# A three-helix minibinder against a Mucilaginibacter cupin-domain protein

A proline near the target's N-terminus presents its rigid, nonpolar ring from a β-strand, with aromatic side chains close by. The target is a quercetin 2,3-dioxygenase C-terminal cupin domain-containing protein from Mucilaginibacter, possibly a single domain of it, and the binder is a 79-residue minibinder.

Target sequence: MIGFPLRVNYKQQDYIYYIISAPSKKSPTIEILLDGKNHTLILNENKLWMEEAPEENTVLEPGLILAISRAVTLRYPI

Starting binder: SSKEIAEIFMKNPELQKMWLKADDVQEKLLEELYEKFPKIAKKIAAYFDKKIAEAGAKLDVEELEKIVKELEEVLKALQ

Computed backbone of the complex, before any changes:
């Protein structure tokens, strides 16, 4: 369900995020909310969701992005 | 809107915690059921999915807690 809390485990820590905008065939992007901050993920040529143009003070650790990408792919299979 | 729903959960830690607890216990229960009783697992999954979704839509922490207790009792009975 979009807007409801989701959990991902990374480095033995739980992170809670929300999917605010779902992808479509016309827009292969999602918006997520993590720690009160928006992040835009875009599907790259390797079929991974990666962060697009992050703000300097909101950049997510690459491993966390990969964990979220895996969870997003389960919800929106490519 | 999905942003409004997310903001409600962010502003209500008790609701958020109970929602995530319900989801976690349901996942564990379904793993046990799919292994031991695959024919009924889908039906039980649908039952709890509906209850959790309805309680979540109402932002009902007490109902979510009641559902968690029911899930935990069923899970304990399978173990």
């Amino acid at each position: 369900m979009i807007g409801f809390p989701l959990r991902v485990n990374y480095k033995q820590q739980d992170y809670i995020y929300y999917i605010i905008s779902a992808p479509s065939k016309k827009s292969p992007t999602i918006e997520i909310l993590l720690d009160g901050k928006n992040h835009t993920l875009i599907l790259n040529e390797n079929k991974l969701w990666m962060e697009e143009a992050p703000e300097e003070n909101t950049v997510l650790e690459p491993g966390l992005i990969l964990a979220i990408s895996r969870a997003v792919t389960l919800r929106y299979p490519i | 809107s999905s942003k409004e729903i997310a903001e409600i959960f962010m502003k209500n830690p008790e609701l958020q915690k109970m929602w995530l607890k319900a989801d976690d216990v349901q996942e564990k229960l379904l793993e046990e059921l799919y292994e031991k009783f695959p024919k009924i697992a889908k039906k039980i999954a649908a039952y709890f999915d509906k209850k959790i979704a309805e309680a979540g839509a109402k932002l009902d922490v007490e109902e979510l807690e009641k559902i968690v207790k029911e899930l935990e009792e069923v899970l304990k009975a399978l173990q």

All structures and outcomes here were predicted by a structural model and, though plausible, remain untested by experiment. Each candidate carried swaps in the running best binder and was compared with it.

## Around the proline and the N-terminus

The first candidate, A53N, changed a helix 3 alanine that lay against target Met1. It ranked about the same and was set aside. The asparagine still touched Met1 and added no hydrogen bond.

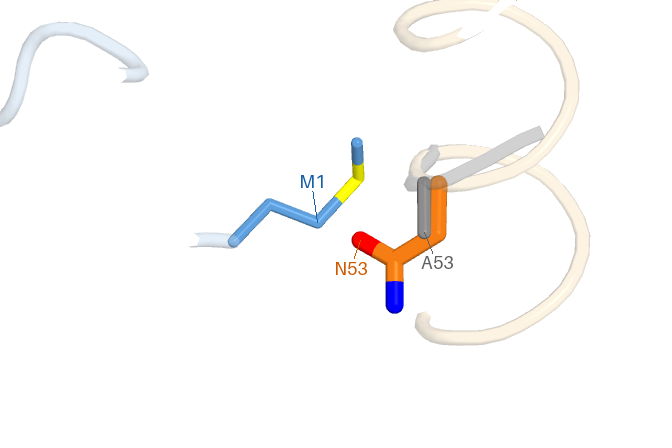
A53N beside target Met1, with the old binder laid onto the new pose (old side chain gray, new one orange, target residues blue). Each close-up shows one of several predicted models, with close polar atoms joined by dashes; the description keeps to bonds found in a majority of the models.

A6I+F9V+L20F altered three closely packed binder positions. Ala6 met target Gly3 and Tyr18, with a backbone hydrogen bond to Gly3; Phe9 covered target Phe4, Pro5 and Tyr18; and Leu20 rested on target Pro5, Leu6, Arg7 and Ile16. The candidate ranked worse and could not be placed reliably on the target. Crowding at positions 6 and 20, or lost aromatic surface at 9, may have been responsible.

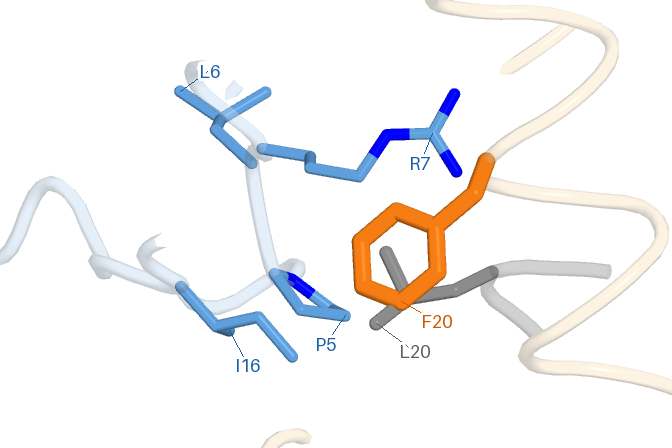
L20F with target Pro5, Leu6, Arg7 and Ile16.

F9H+M10L+L20F revisited binder Phe9 and Leu20 and added Met10, which touched target Tyr18. It also ranked worse, with no dependable pose. A polar histidine may suit the nonpolar patch poorly, although L20F was common to both candidates.

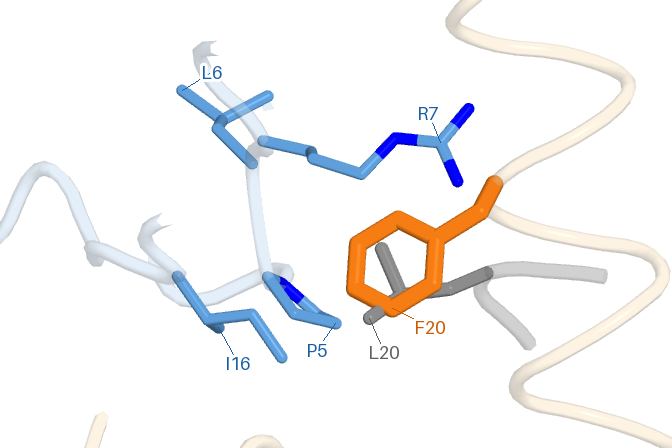
L20F among target Pro5, Leu6, Arg7 and Ile16.

## Helices 2 and 3 and the target's C-terminal end

A22V replaced a helix 2 alanine that had no lasting contact with the target. This candidate ranked better and became the running best. The valine stayed clear of the target too, but binder Glu27 gained a salt bridge to target Arg75, suggesting an indirect effect on how the helix sat.

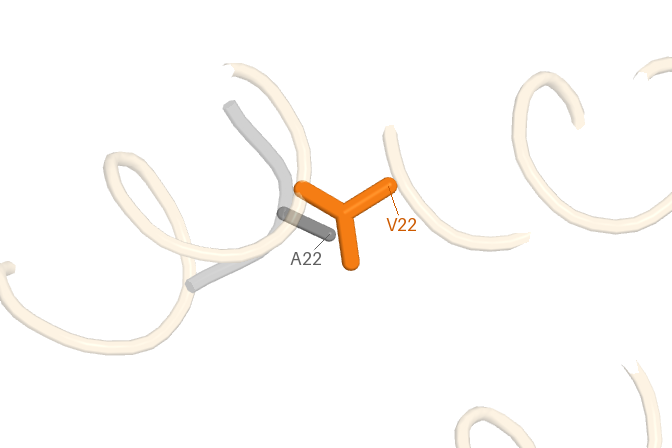
A22V, with the old binder laid onto the new pose and no target residue near enough to draw.

In M18A+D49V+A53N, binder Met18 and Asp49 had made no stable target contact, while Ala53 touched target Met1. The result ranked far better, and all three swaps were kept. Ala18 remained off the interface, Val49 packed against target Arg75 and Tyr76, and Asn53 met target Phe4 and hydrogen-bonded to Tyr76. Since A53N alone had changed little, the gain needed at least one companion swap. Valine plausibly let helix 3 settle against the tyrosine without burying a charge.

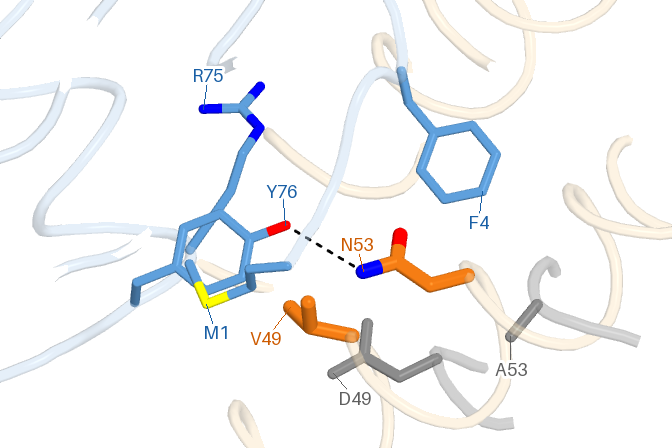
A53N and D49V with target Met1, Phe4, Arg75 and Tyr76.

## The strands and the flanking arginines

S2Y+F9Y+D24Q changed binder Ser2, which touched target Ile2 and Ile20 and hydrogen-bonded to the Ile2 backbone; Phe9, on target Phe4 and Pro5; and Asp24, paired with target Arg7. It ranked worse. Both tyrosines retained the packing, but the hydrogen bond and salt bridge disappeared, which may explain the decline.

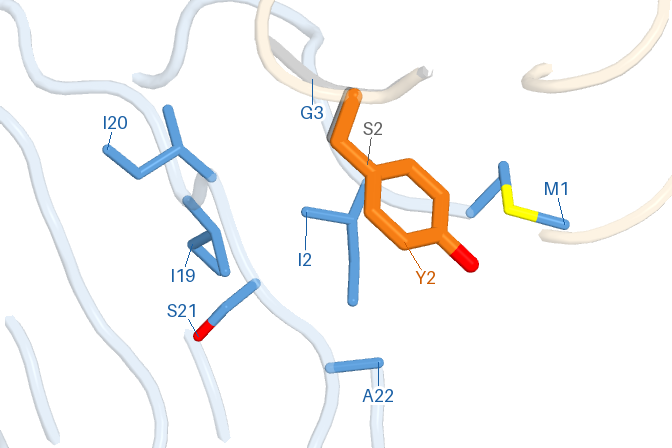
S2Y near target Ile2, Gly3 and Ile20.

A6P+E27S+E31L replaced binder Ala6, on target Gly3 and Tyr18; Glu27, paired with target Arg75; and Glu31, against target Leu74. This candidate also ranked below the running best. Leu31 kept its contact and Ser27 offered only a hydrogen bond to Arg75. Pro6, lacking an amide hydrogen, lost the backbone bond to Gly3 and may have distorted helix 1.

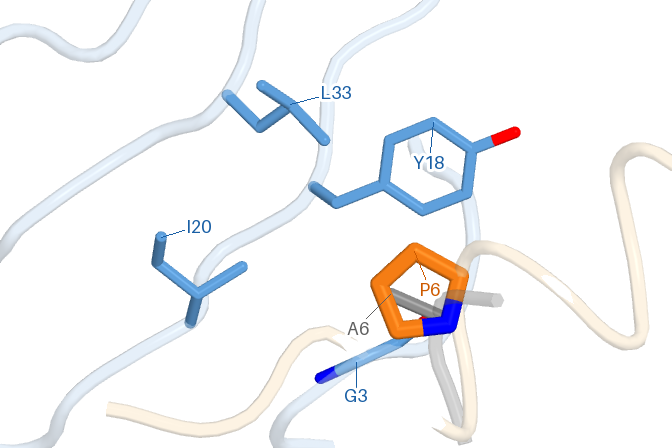
A6P with target Gly3, Tyr18, Ile20 and Leu33.

F9M+D24E+E31M changed the binder's contacts with target Phe4 and Pro5, Arg7, and Leu74, respectively. It ranked far worse. Both methionines still packed, but Glu24 lost the salt bridge despite keeping its charge, so side-chain length may matter there. Hydrogen bonds from binder Trp19 to the target Pro5 backbone and from binder Asn53 to target Tyr76 also vanished.

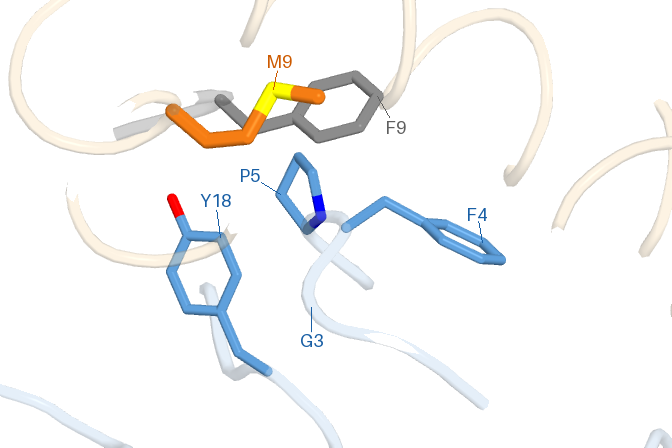
F9M with target Gly3, Phe4, Pro5 and Tyr18.

I5E+V49R+A57I acted on binder Ile5, against target Gly3 and Phe4; Val49, against target Arg75 and Tyr76; and Ala57, which grazed target Phe4. The candidate ranked far worse, and its placement was uncertain. Two nonpolar contacts had become charged, one positively beside Arg75, which was probably costly.

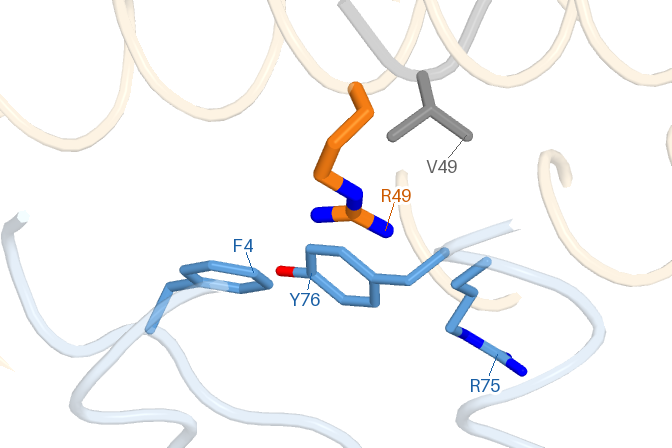
V49R with target Phe4, Arg75 and Tyr76.

## Around target Tyr18 and Arg75

M10S+Q16E+K58E involved binder Met10, on target Tyr18 and Leu33; Gln16, which touched target Pro5 and hydrogen-bonded to Tyr18; and Lys58, away from the target. The ranking was essentially unchanged, and the running best stood. Ser10 lost its contacts and Glu16 kept only Pro5, while binder Glu31 gained a salt bridge to target Arg70. The lost contacts were apparently dispensable or compensated.

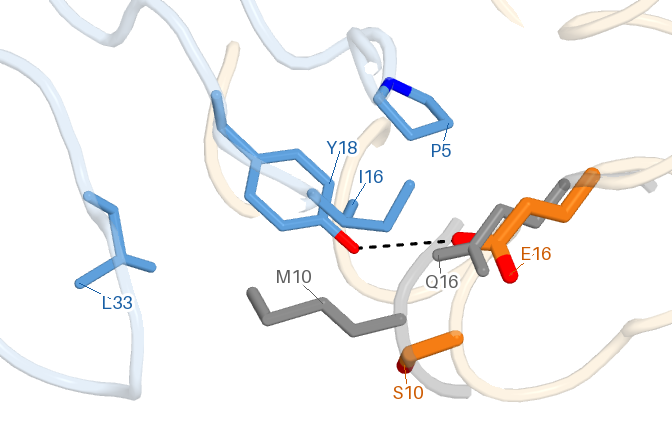
Q16E and M10S with target Pro5, Ile16, Tyr18 and Leu33.

I5R+Q16V+L20F changed binder Ile5, on target Gly3 and Phe4; Gln16, on target Pro5 and Tyr18; and Leu20, on target Pro5, Leu6, Arg7 and Ile16. It ranked far worse. Arg5 and Phe20 retained their predecessors' partners, with Arg5 adding a hydrogen bond to the target Ile2 backbone, but Val16 lost contact and binder Asn53 released target Tyr76. Keeping the same neighbors may not have meant fitting them equally well.

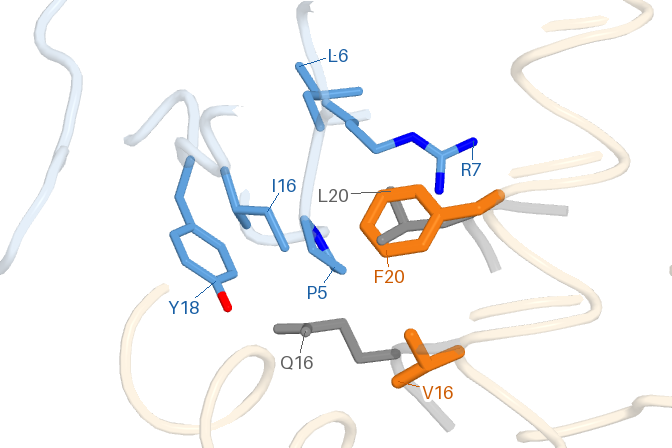
L20F and Q16V with target Pro5, Leu6, Arg7, Ile16 and Tyr18.

V25E+Q26R+Y47F concerned peripheral binder residues: Val25 and Tyr47 had no persistent target contact, and Gln26 only brushed target Arg75. Ranking better, this candidate became the running best. Glu25 and Phe47 stayed off the interface, while Arg26 packed against Arg75 despite their like charges, perhaps tolerated because of the binder's nearby acids. Binder Glu31 paired with target Arg70, and the Ala6 backbone bond to target Gly3 was lost. The contacts did not reveal which swap helped.

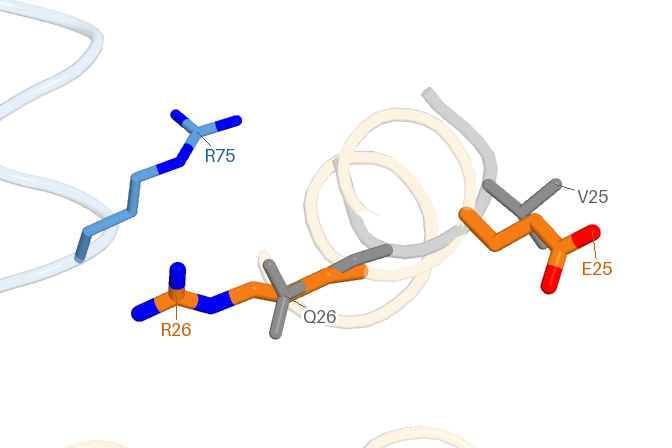
Q26R and V25E near target Arg75.

## Helix 1 and the middle of helix 2

A6N+D23S+A46L replaced binder Ala6, on target Gly3 and Tyr18; Asp23, salt-bridged to target Arg75; and Ala46, at the edge of target Pro77. It ranked far worse, yielding no trustworthy complex. Added bulk at either alanine, or the missing charge, could have been the cause.

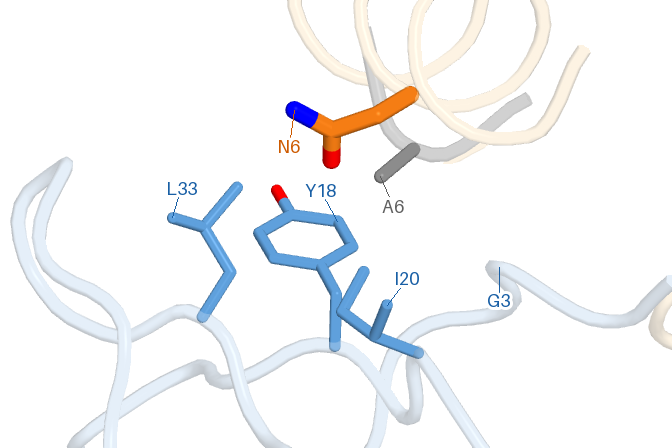
A6N with target Gly3, Tyr18, Ile20 and Leu33, the variant laid onto the earlier design's pose.

A6E+M10S+R26Y changed binder Ala6 again, with Met10, on target Tyr18, and Arg26, on target Arg75. The ranking was far worse here too, and the binder shifted. Glu6 left target Gly3 for Tyr18 and Leu33, Ser10 lost contact, Tyr26 moved to target Met1, and binder Ser2 lost both hydrogen bonds to the target backbone. As M10S had been tolerated earlier, a glutamate too large for its site was a likelier cause.

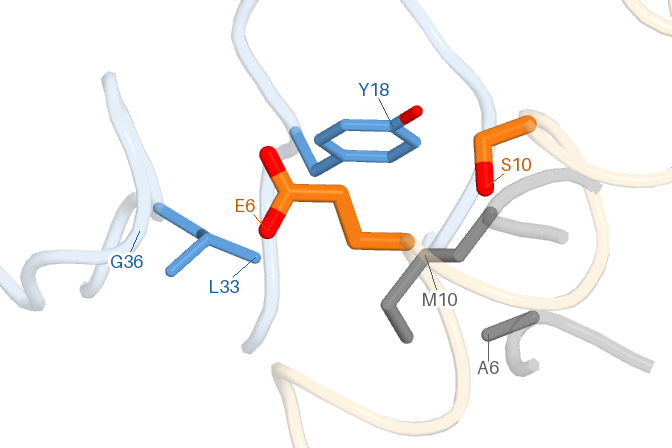
A6E and M10S with target Tyr18, Leu33 and Gly36, the old binder laid onto the new pose.

Q16M+L30Q+E31L altered binder Gln16, which met target Pro5, Ile16 and Tyr18; Leu30, on target Leu74 and Arg75; and Glu31, which touched Leu74 and paired with target Arg70. It ranked far below the running best. Met16 kept only Pro5, Gln30 scarcely reached Leu74, and Leu31 could form no salt bridge. Helix 2 probably lost much of its hold on the target helix.

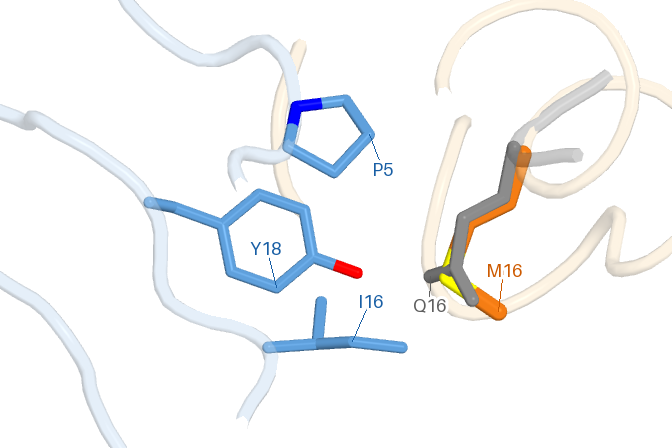
Q16M with target Pro5, Ile16 and Tyr18.

S2G+M10N+R26W replaced binder Ser2, hydrogen-bonded to the backbones of target Ile2 and Ile20; Met10, on target Tyr18; and Arg26, on target Arg75. This combination ranked worse. Asn10 gained a hydrogen bond to Tyr18, but Gly2 lost both of the serine's and Trp26 made no lasting contact, losses that apparently outweighed the gain.

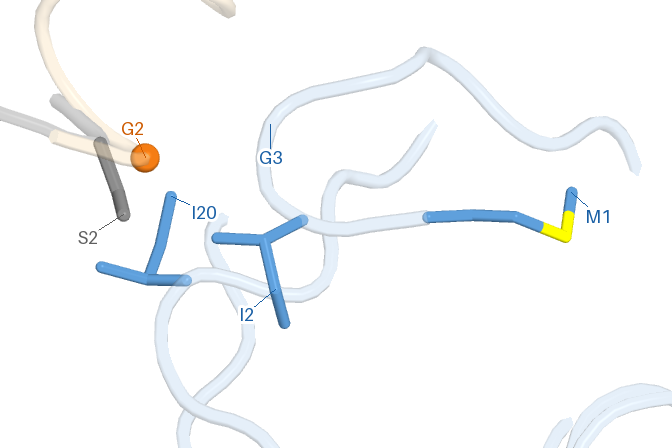
S2G with target Met1, Ile2, Gly3 and Ile20.

A6E+L30K+N53K put charges at binder Ala6, on target Gly3 and Tyr18; Leu30, on target Leu74 and Arg75; and Asn53, which touched target Ile2 and hydrogen-bonded to Tyr76. It ranked far worse, without a credible pose. Crowding at position 6 and repulsion between Lys30 and Arg75 were both plausible reasons.

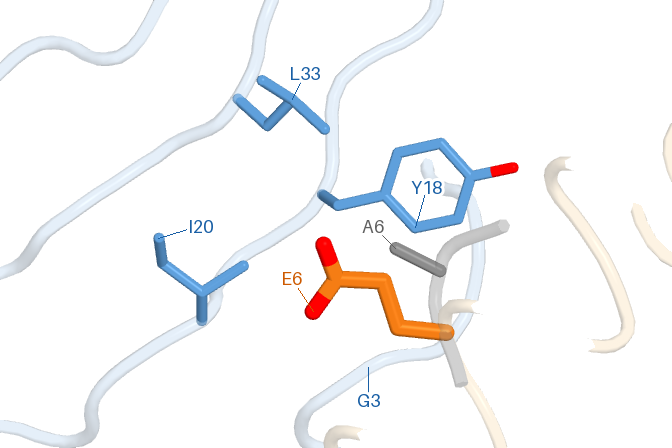
A6E with target Gly3, Tyr18, Ile20 and Leu33.

## The interface as a whole

The best design carried M18A+A22V+V25E+Q26R+Y47F+D49V+A53N. It ranked far better than the start, with a confidently predicted interface.

Final binder: SSKEIAEIFMKNPELQKAWLKVDDEREKLLEELYEKFPKIAKKIAAFFVKKINEAGAKLDVEELEKIVKELEEVLKALQ

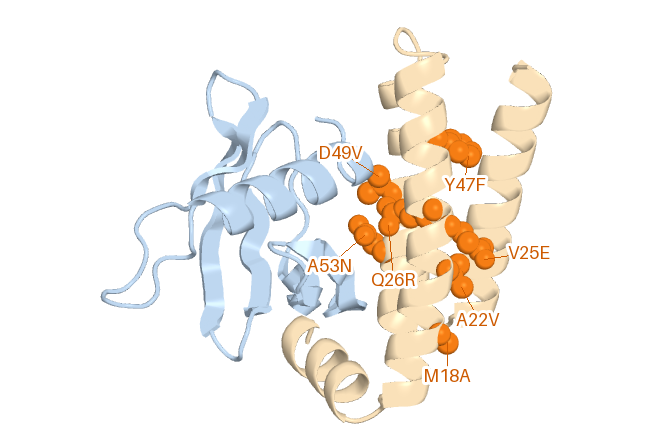
The final complex, with the target pale blue, the binder pale orange and the side chains that differ from the start as orange spheres.

Most swaps were made in groups, so preferences at single positions remain inferences. The predictions favored a nonpolar core of binder Ile5, Phe9, Trp19 and Leu20 over target Gly3, Phe4 and Pro5, with a small alanine at position 6 and a hydrogen-bonding serine at 2. Binder position 10 was more forgiving, and position 16 tolerated glutamine or glutamate.

Around that core, they favored acids facing the target's arginines: binder Asp24 for Arg7, Asp23 and Glu27 for Arg75, and Glu31 for Arg70. Binder Leu30 and Val49 supplied nonpolar packing along target Leu74 to Tyr76, with binder Asn53 hydrogen-bonding to Tyr76 and Arg26 lying against Arg75. The changes to avoid, each seen only in lower-ranking candidates, were a larger residue at binder position 6, replacement of Phe9, phenylalanine at 20, charges at 5 or 30, arginine at 49, and loss of those acids.